The target was a DUF433 domain-containing protein from Saliphagus.

Target sequence: MTITSDEEVLGGEPRIEGTRIAVRHVAGKVIDAGHPPAYVADQLDCSLASVYEALSYYYDNPEEMRAADRANAAAFERVRDSSIKPKEPIS

Starting minibinder sequence: SEREKEFKKFIKIVKETEKEGFMDAKIAFVLLEQVKYRESKKEREELIKIIKRALKDGPNLDNKEKKEIKKELKKLQ

Structure prediction before any mutation:
């Protein structure tokens, strides 16, 4: 498997070729959440080799990955901030 | 109306987030909550459609997360 980027897929984020699985997502599950790579491969329905390729890309491209993490956090904030909040649960 | 305008803005942001590849479990749960707060059937159905698309095409959800989201979605239908 190869890591590829296309502007039309996941906004151009690096991903496992032939899938919509972003490198950032694999790294989040393995590195941040501490899940074993084999478990992550099973949960994401991709090969273990692909998980290791994604991790290799993540460690080889720290600035790109940091920018992707910031963009992801910003996207969540935009969705959260634009959602309605209950005005008055009291009445 | 202002409420319809607000909903269209929210949906635009959500769809842009989906296109950028940032749809994940946290966002799916925000959408599930929004279904509860939207009085319009049309708006509720659009939100449910986006959630279902994330379950089908969203690789940013692992199998445990998909199971939990499906459970919550069933309560709303």
């Amino acid at each position: 498997m190869t890591i590829t980027s296309d502007e039309e897929v996941l906004g151009g984020e690096p991903r496992i070729e032939g899938t919509r699985i972003a490198v950032r997502h694999v790294a989040g599950k393995v590195i941040d959440a501490g899940h074993p790579p084999a478990y992550v491969a099973d949960q994401l329905d991709c090969s273990l080799a692909s998980v290791y390729e994604a991790l290799s890309y993540y460690y080889d491209n720290p600035e790109e990955m940091r920018a992707a993490d910031r963009a992801n956090a910003a996207a969540f904030e935009r969705v959260r901030d634009s959602s309605i909040k209950p005005k008055e649960p009291i009445s | 109306s202002e409420r319809e305008k607000e909903f269209k803005k929210f949906i635009k942001i959500v769809k842009e987030t989906e296109k950028e590849g940032f749809m994940d479990a946290k966002i799916a749960f925000v959408l599930l909550e929004q279904v509860k707060y939207r009085e319009s059937k049309k708006e509720r159905e659009e939100l449910i459609k986006i959630i279902k698309r994330a379950l089908k095409d969203g690789p940013n959800l692992d199998n445990k997360e998909k199971k939990e989201i499906k459970k919550e979605l069933k309560k709303l239908q």

All structures and binding outcomes described here were computed, and none was measured in an experiment.

## Step 1: Positions 37, 60 and 62

Our calculations indicated that Y37L/N60H/D62Q was neutral toward complex formation, so the starting design remained the reference. The binder's Leu37 extended its packing from target Pro86 to Ile84 and Lys85. However, His60 lacked the asparagine's hydrogen bonds to target His25, and uncharged Gln62 gave up the salt bridge to target Lys29. Gains and losses may have cancelled.

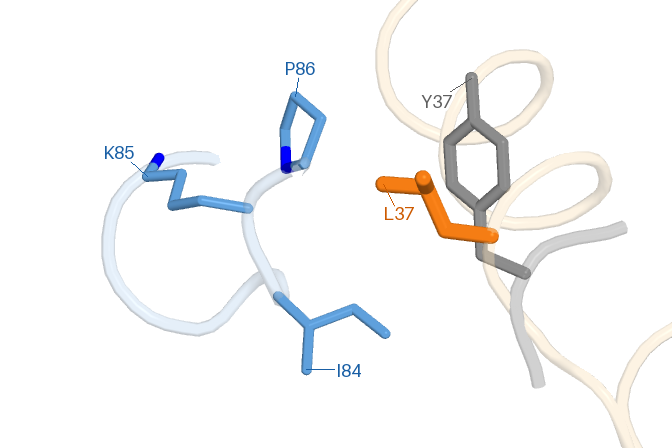
Y37L beside target Ile84, Lys85 and Pro86, with the old side chain gray, the new one orange and target residues blue. These views use one predicted model apiece and draw its polar contacts as dashes; the text goes by what most predictions agree on, which may be fewer bonds.

## Step 2: The loop before helix 4

With R38E/L61F/D62E/N63F, predicted affinity stayed about where it was, and the reference stood. The binder's Phe63 lay against target Lys29, His35, Tyr39 and Gln43, but backbone hydrogen bonds to Gln43 disappeared. Binder Glu62 traded the Lys29 salt bridge for a hydrogen bond to target His35.

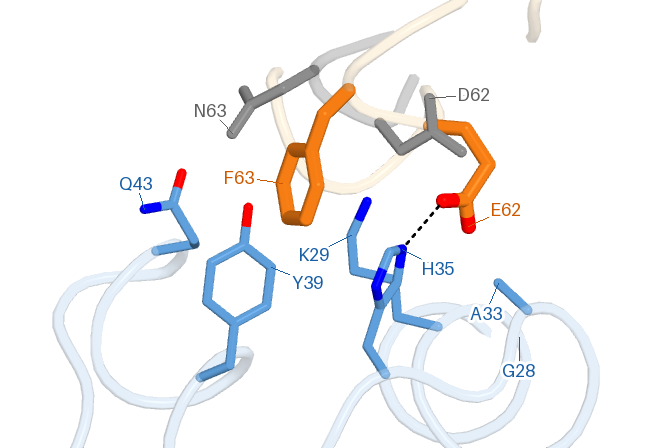
N63F and D62E near target Lys29, His35, Tyr39 and Gln43, with the old binder laid onto the new pose.

## Step 3: Two loops and helix 4

For F22H/P59K/N63F/K66L, the computed verdict was a gain, and this became the reference. The binder's His22 kept the old ring's packing on target Ala71, Asn72 and Ala75 while adding hydrogen bonds to Arg24 and Asn72, so a polar ring seemed suited to this partly polar site. Binder Lys59 reached beyond target Arg20 to Ile21 and His25. Phe63 only grazed the target and Leu66 made no lasting contact, though the four contributions could not be separated.

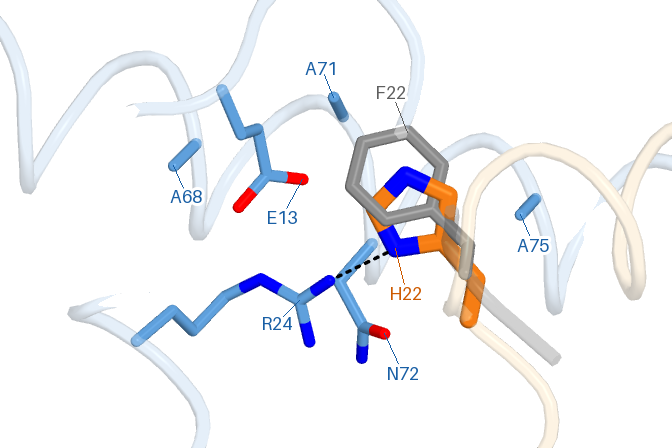
F22H among target Glu13, Arg24, Ala71, Asn72 and Ala75.

## Step 4: Positions 28 and 58

In the models, A28V/G58K appeared to boost binding, and both changes were carried forward. The binder's Lys58 kept the backbone hydrogen bond to target Lys29 and supplied a side chain to rest on Gln43. Binder Val28, like the alanine, had no stable target contact, so any contribution from it was probably indirect.

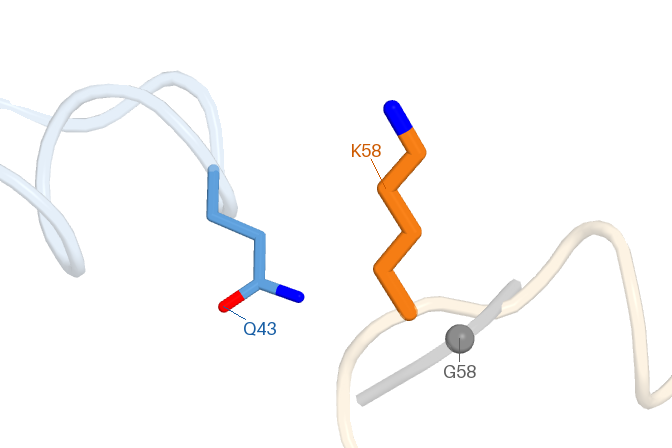
G58K beside target Gln43.

## Step 5: Helices 1 and 2

Introduced into the reference, F10V/L31Y/Q34K produced a large predicted loss and was dropped. The binder's Phe10 had covered target Val79, Ser82 and Ser83, a patch that valine seemed too short to fill. Binder Lys34 hydrogen-bonded to Ser83 but lost the glutamine's packing and its bond to the target's Ile84 backbone. New packing of binder Tyr31 on Val79 evidently did not compensate.

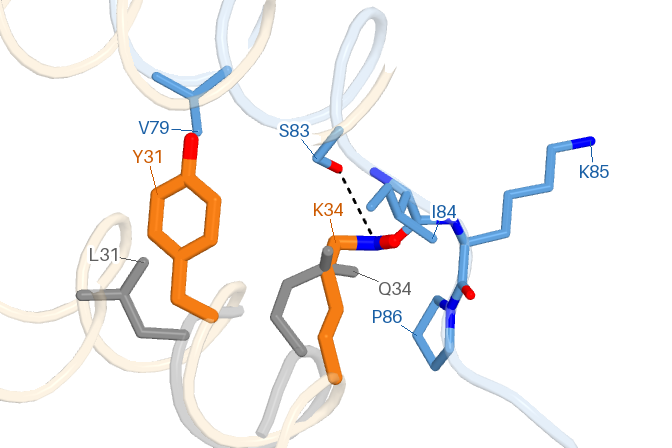
Q34K and L31Y near target Val79, Ser83 and Ile84.

## Step 6: The end of helix 2

Placed in the binder, E33S/Y37D/R38Q/E39S left the modelled affinity roughly conserved and was not kept. Binder positions 33 and 39 had no lasting target contact before or after. Asp37 touched target Pro86 where tyrosine had touched Ile84, and Gln38 largely withdrew from Ile84. This edge of the interface seemed tolerant.

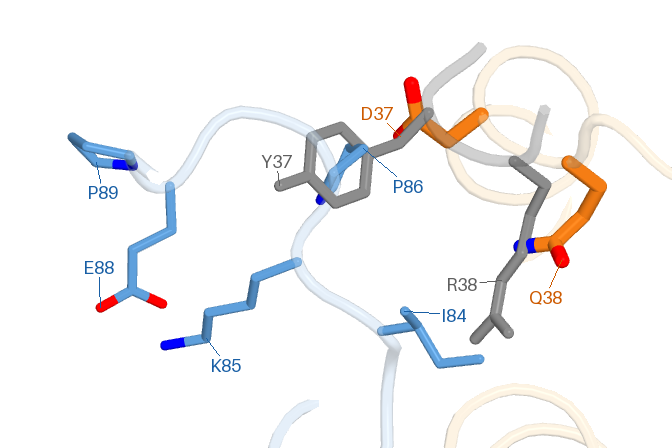
Y37D and R38Q near target Ile84, Lys85 and Pro86.

## Step 7: Positions 6, 13, 24 and 58

Our calculations indicated that E6H/I13Q/D24E/K58Q disfavored complex formation, so the reference stood. The binder gained a hydrogen bond from His6 to the target's Ser82 backbone and a salt bridge from Glu24 to target Arg24. Against that, Gln13 put a polar amide where isoleucine had met target Val79, and Gln58 lost the packing on Gln43. Either may have outweighed the new bonds.

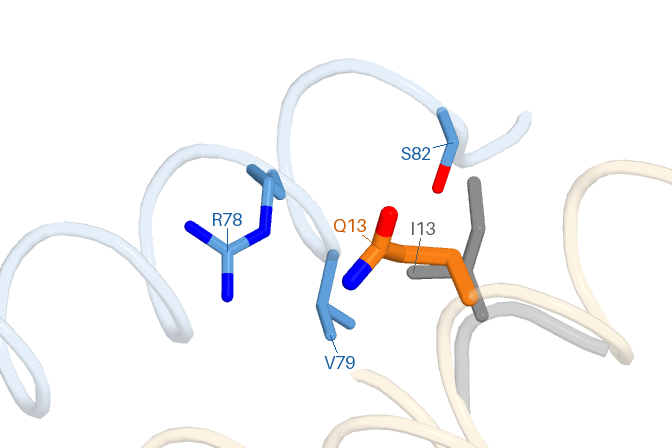
I13Q against target Arg78, Val79 and Ser82.

## Step 8: Positions 3, 31 and 60

With R3E/L31F/N60L, predicted affinity fell, and the changes were discarded. The binder's Leu60 touched target His25 but could not replace the asparagine's hydrogen bond. Binder Phe31 reached target Val79 while Phe10 lost it, hinting that the rings competed for space. Position 3 had hardly been in contact.

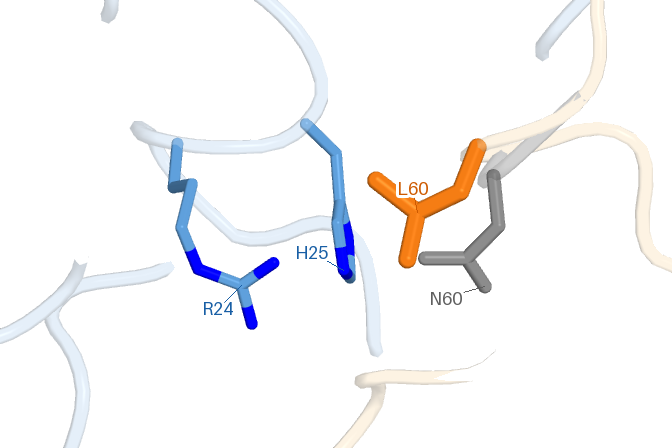
N60L beside target Arg24 and His25.

## Step 9: Positions 19, 20, 37 and 59

For K19Q/E20Q/Y37F/K59R, the computed verdict was neutral, leaving the reference in place. The binder's Gln19 preserved a backbone hydrogen bond to target Arg20, Gln20 remained marginal, and Phe37 added packing on target Pro86. Binder Arg59 bonded to the Arg20 backbone but brought two positive charges together, perhaps offsetting the benefit.

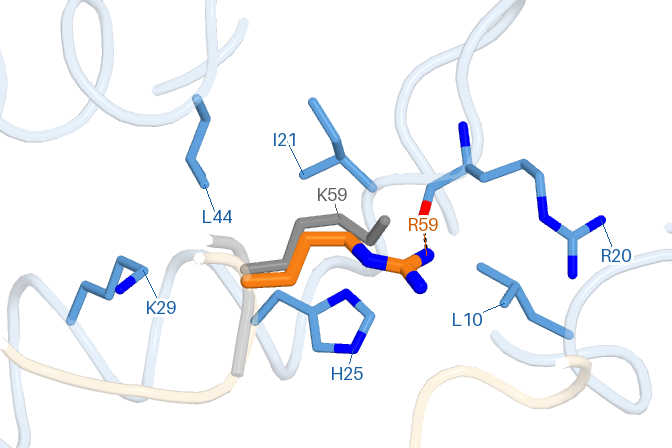
K59R near target Arg20, Ile21 and His25.

## Step 10: Positions 6 and 23

In the models, E6K/M23F appeared to compromise binding and was set aside. Binder position 6 only brushed target Ile84 with either charge, and position 23 had no persistent target contact. Several neighboring contacts shifted, but they offered no clear explanation.

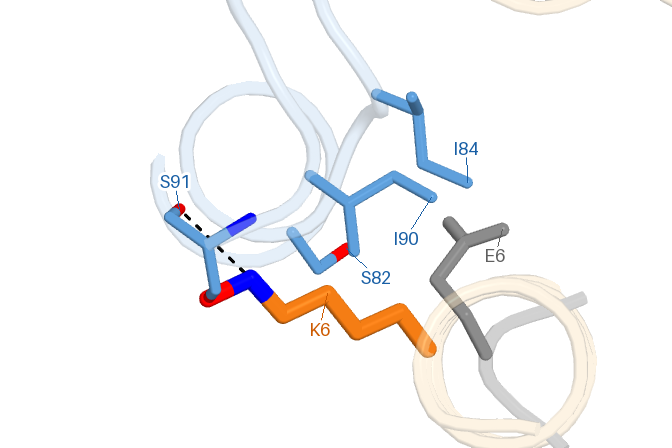
E6K near target Ser82 and Ile84.

## Step 11: Helix 2 and position 59

Introduced into the reference, K26F/I27L/E33Y/K59W produced a steep predicted loss and was rejected. The binder's Phe26 still met target Phe76 but lacked the lysine's hydrogen bond to Asn72. Binder Leu27 lost target Ala75, Trp59 lost Leu44, and Tyr33 stayed clear of the target. More hydrophobic bulk apparently fitted less well, though no one change could be blamed.

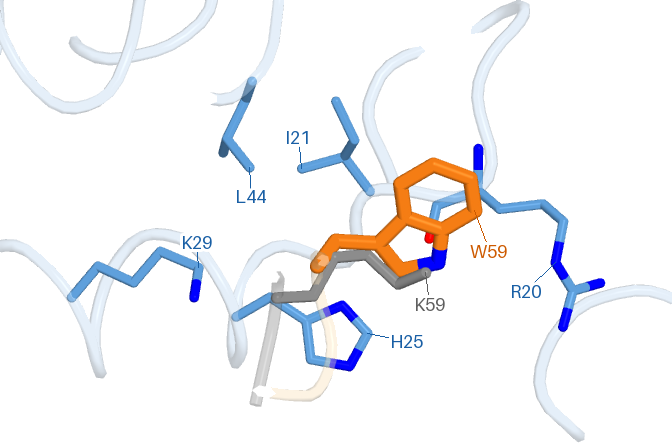
K59W near target Arg20, Ile21, His25 and Leu44.

## Step 12: Positions 13, 24 and 61

Placed in the binder, I13V/D24N/L61I improved the modelled affinity and became the reference. The binder's Val13, though smaller, kept target Arg78 and Val79 and added Ser82. Binder Asn24 bonded to the backbone of target Asn72, while Ile61 retained its backbone bond to Lys29. Binder His22 switched its hydrogen bonding to target Glu13, and Asn60 gained a bond to Arg24. These conservative changes may have let the whole interface settle more closely.

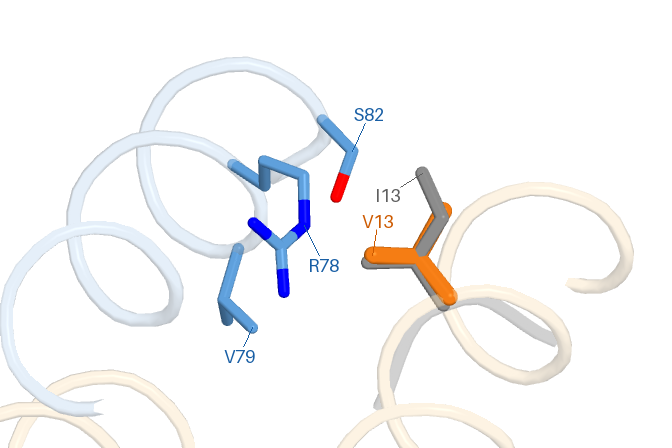
I13V against target Arg78, Val79 and Ser82.

## Step 13: Positions 7, 37, 61 and 63

Our calculations indicated that F7L/Y37H/I61V/F63L disfavored complex formation, and it was not adopted. In this reference, the binder's Phe63 packed against target Lys29, His35, Tyr39 and Gln43, whereas leucine merely skimmed Tyr39. That was the likeliest cost, since binder His37 and Val61 kept their predecessors' contacts and Leu7 gained packing on target Ile84.

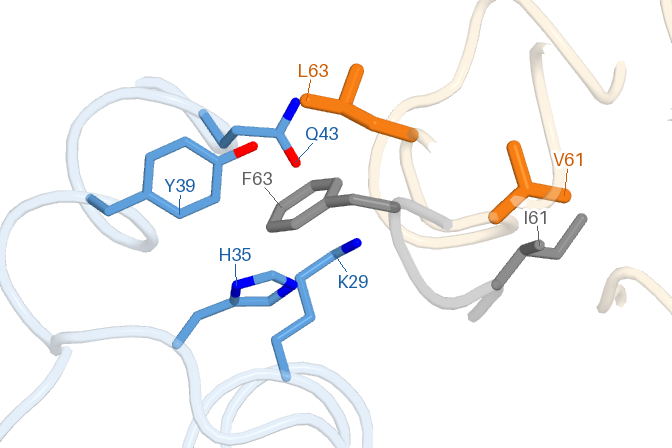
F63L and I61V near target Lys29, His35, Tyr39 and Gln43.

## Step 14: Along helix 1

With F10Y/T17L, predicted affinity fell sharply, and the reference stood. The binder's Tyr10 kept the ring's contacts and even added a hydrogen bond to target Ser83. Yet binder Leu17 met target Ala75 instead of Val79, and Val13 lost Val79 and Ser82. The larger side chains may have nudged helix 1 out of its seat.

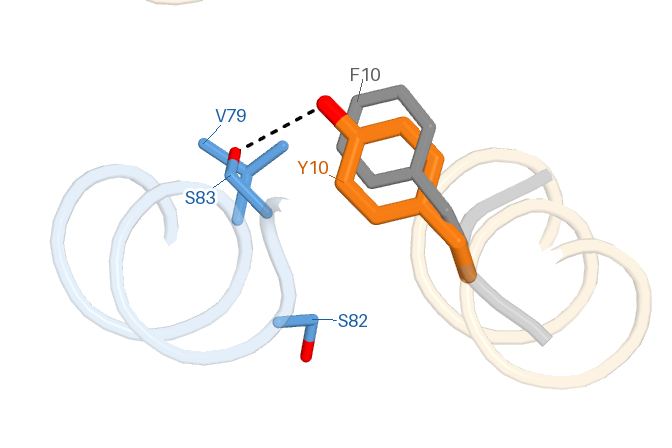
F10Y against target Val79, Ser82 and Ser83.

## Step 15: Positions 6, 27, 59 and 63

For E6R/I27G/K59Q/F63Y, the computed verdict was a heavy loss, and none was retained. Glycine removed the binder side chain that had packed against target Ala75, Phe76 and Val79, and probably weakened helix 2 too. Binder Gln59 bonded to the target's Arg20 backbone but packed less widely, and Tyr63 lost most of the phenylalanine's contacts. Arg6 still touched target Ile84.

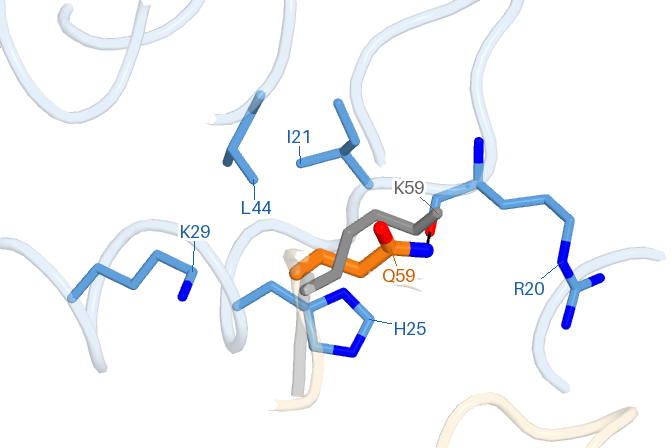
K59Q near target Arg20, Ile21 and His25.

## Step 16: Positions 10 and 26

In the models, F10P/K26V appeared to compromise binding severely and was abandoned. The binder's Pro10 touched only target Ser82, losing Val79 and Ser83, and proline, lacking a backbone NH, probably also disturbed helix 1. Binder Val26 kept its contact with target Phe76, making position 10 the stronger suspect.

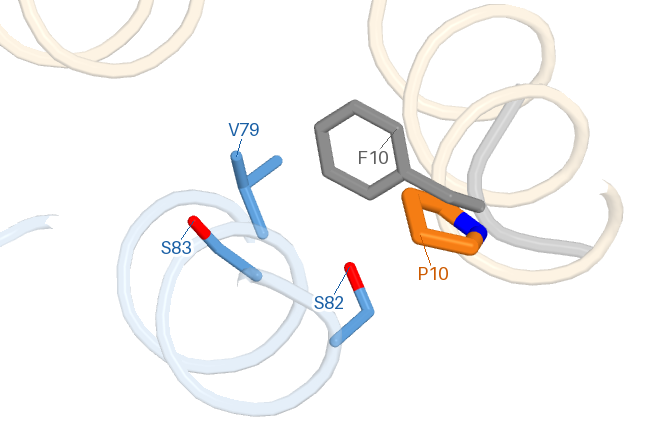
F10P near target Val79, Ser82 and Ser83.

## Step 17: Positions 6, 10 and 20

Introduced into the reference, E6D/F10Y/E20A produced a large predicted loss and was dropped. The binder's shorter Asp6 slipped away from target Ile84, and Ala20 lost the hydrogen bond to the target's Gly11 backbone. As in step 14, binder Tyr10 bonded to target Ser83 while Val13 lost Ser82. The repetition cast suspicion on the extra hydroxyl, although F10Y was never tried alone.

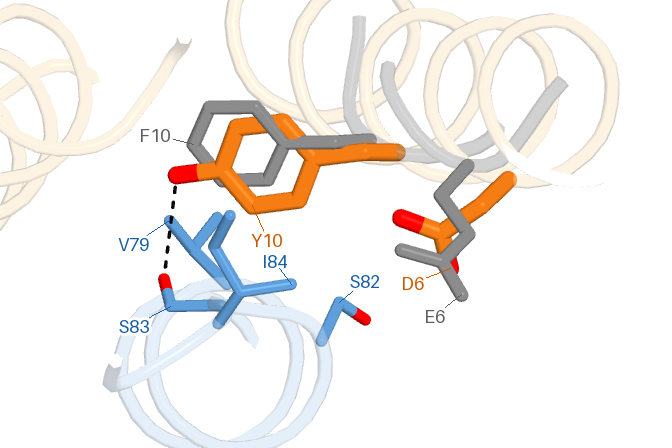
F10Y and E6D near target Val79, Ser82, Ser83 and Ile84.

## Step 18: Positions 22 and 59

Placed in the binder, H22F/K59R badly compromised the modelled affinity and was not kept. The binder's Phe22 still packed on target Ala71, Asn72 and Ala75 but could not hydrogen-bond to Glu13. Binder Arg59 again approached the like-charged target Arg20. Because K59R had been tolerated in step 9, albeit in different company, losing the histidine seemed the likelier cause.

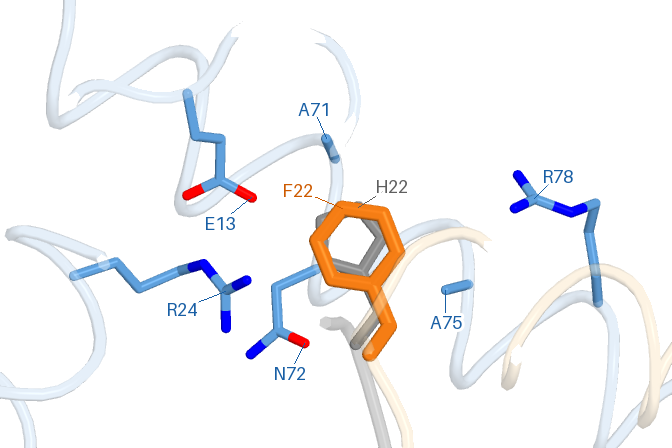
H22F among target Glu13, Arg24, Ala71, Asn72 and Ala75.

## Step 19: Positions 10 and 60

Our calculations indicated that F10L/N60L disfavored complex formation, so the reference stood. The binder's Leu10 reached only target Ser82, and Leu60 gave up hydrogen bonds to target Arg24 and Asn72. Both changes echoed earlier losses, and either could have been responsible.

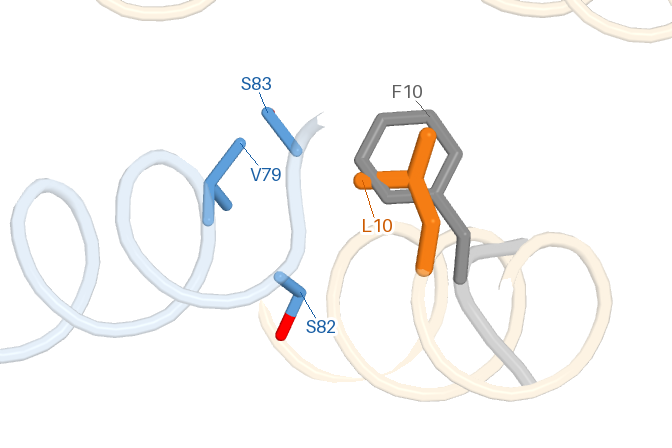
F10L near target Val79, Ser82 and Ser83.

## What the predictions favored

The best design came from step 12 and carried I13V/F22H/D24N/A28V/G58K/P59K/L61I/N63F/K66L. It was predicted to bind far better than the start, with a confidently modelled interface.

Final sequence: SEREKEFKKFIKVVKETEKEGHMNAKIVFVLLEQVKYRESKKEREELIKIIKRALKDKKNIDFKELKEIKKELKKLQ

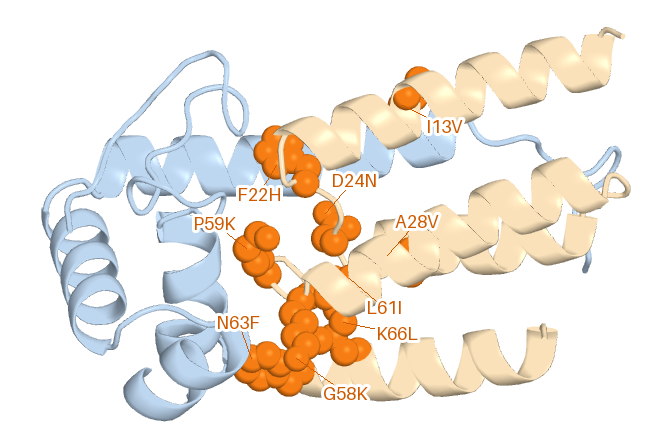
The final complex, with the target pale blue, the binder pale orange and side chains that differ from the start as orange spheres.

The predictions favored closely fitted packing over the target's Ala75, Phe76, Val79 and Ser82, supplied by binder Phe10, Val13, Thr17, Ile27 and Val30, with Gln34 bonding to the target's Ile84 backbone. Around target Glu13, Arg24, His25 and Asn72, they favored hydrogen-bonding side chains: binder His22, Asn24 and Asn60. Binder Lys59 offered a long, flexible chain to target Arg20, Ile21 and His25, the backbone at 58 and 61 held target Lys29, and Phe63 supplied a ring beside target His35 and Tyr39. Binder position 37 tolerated varied side chains.

Because changes always came in groups, these preferences remained inferences. The models argued most consistently against replacing binder Phe10, even with tyrosine, and also against altering Ile27, shrinking Phe63, or putting purely hydrophobic side chains at 22 or 60.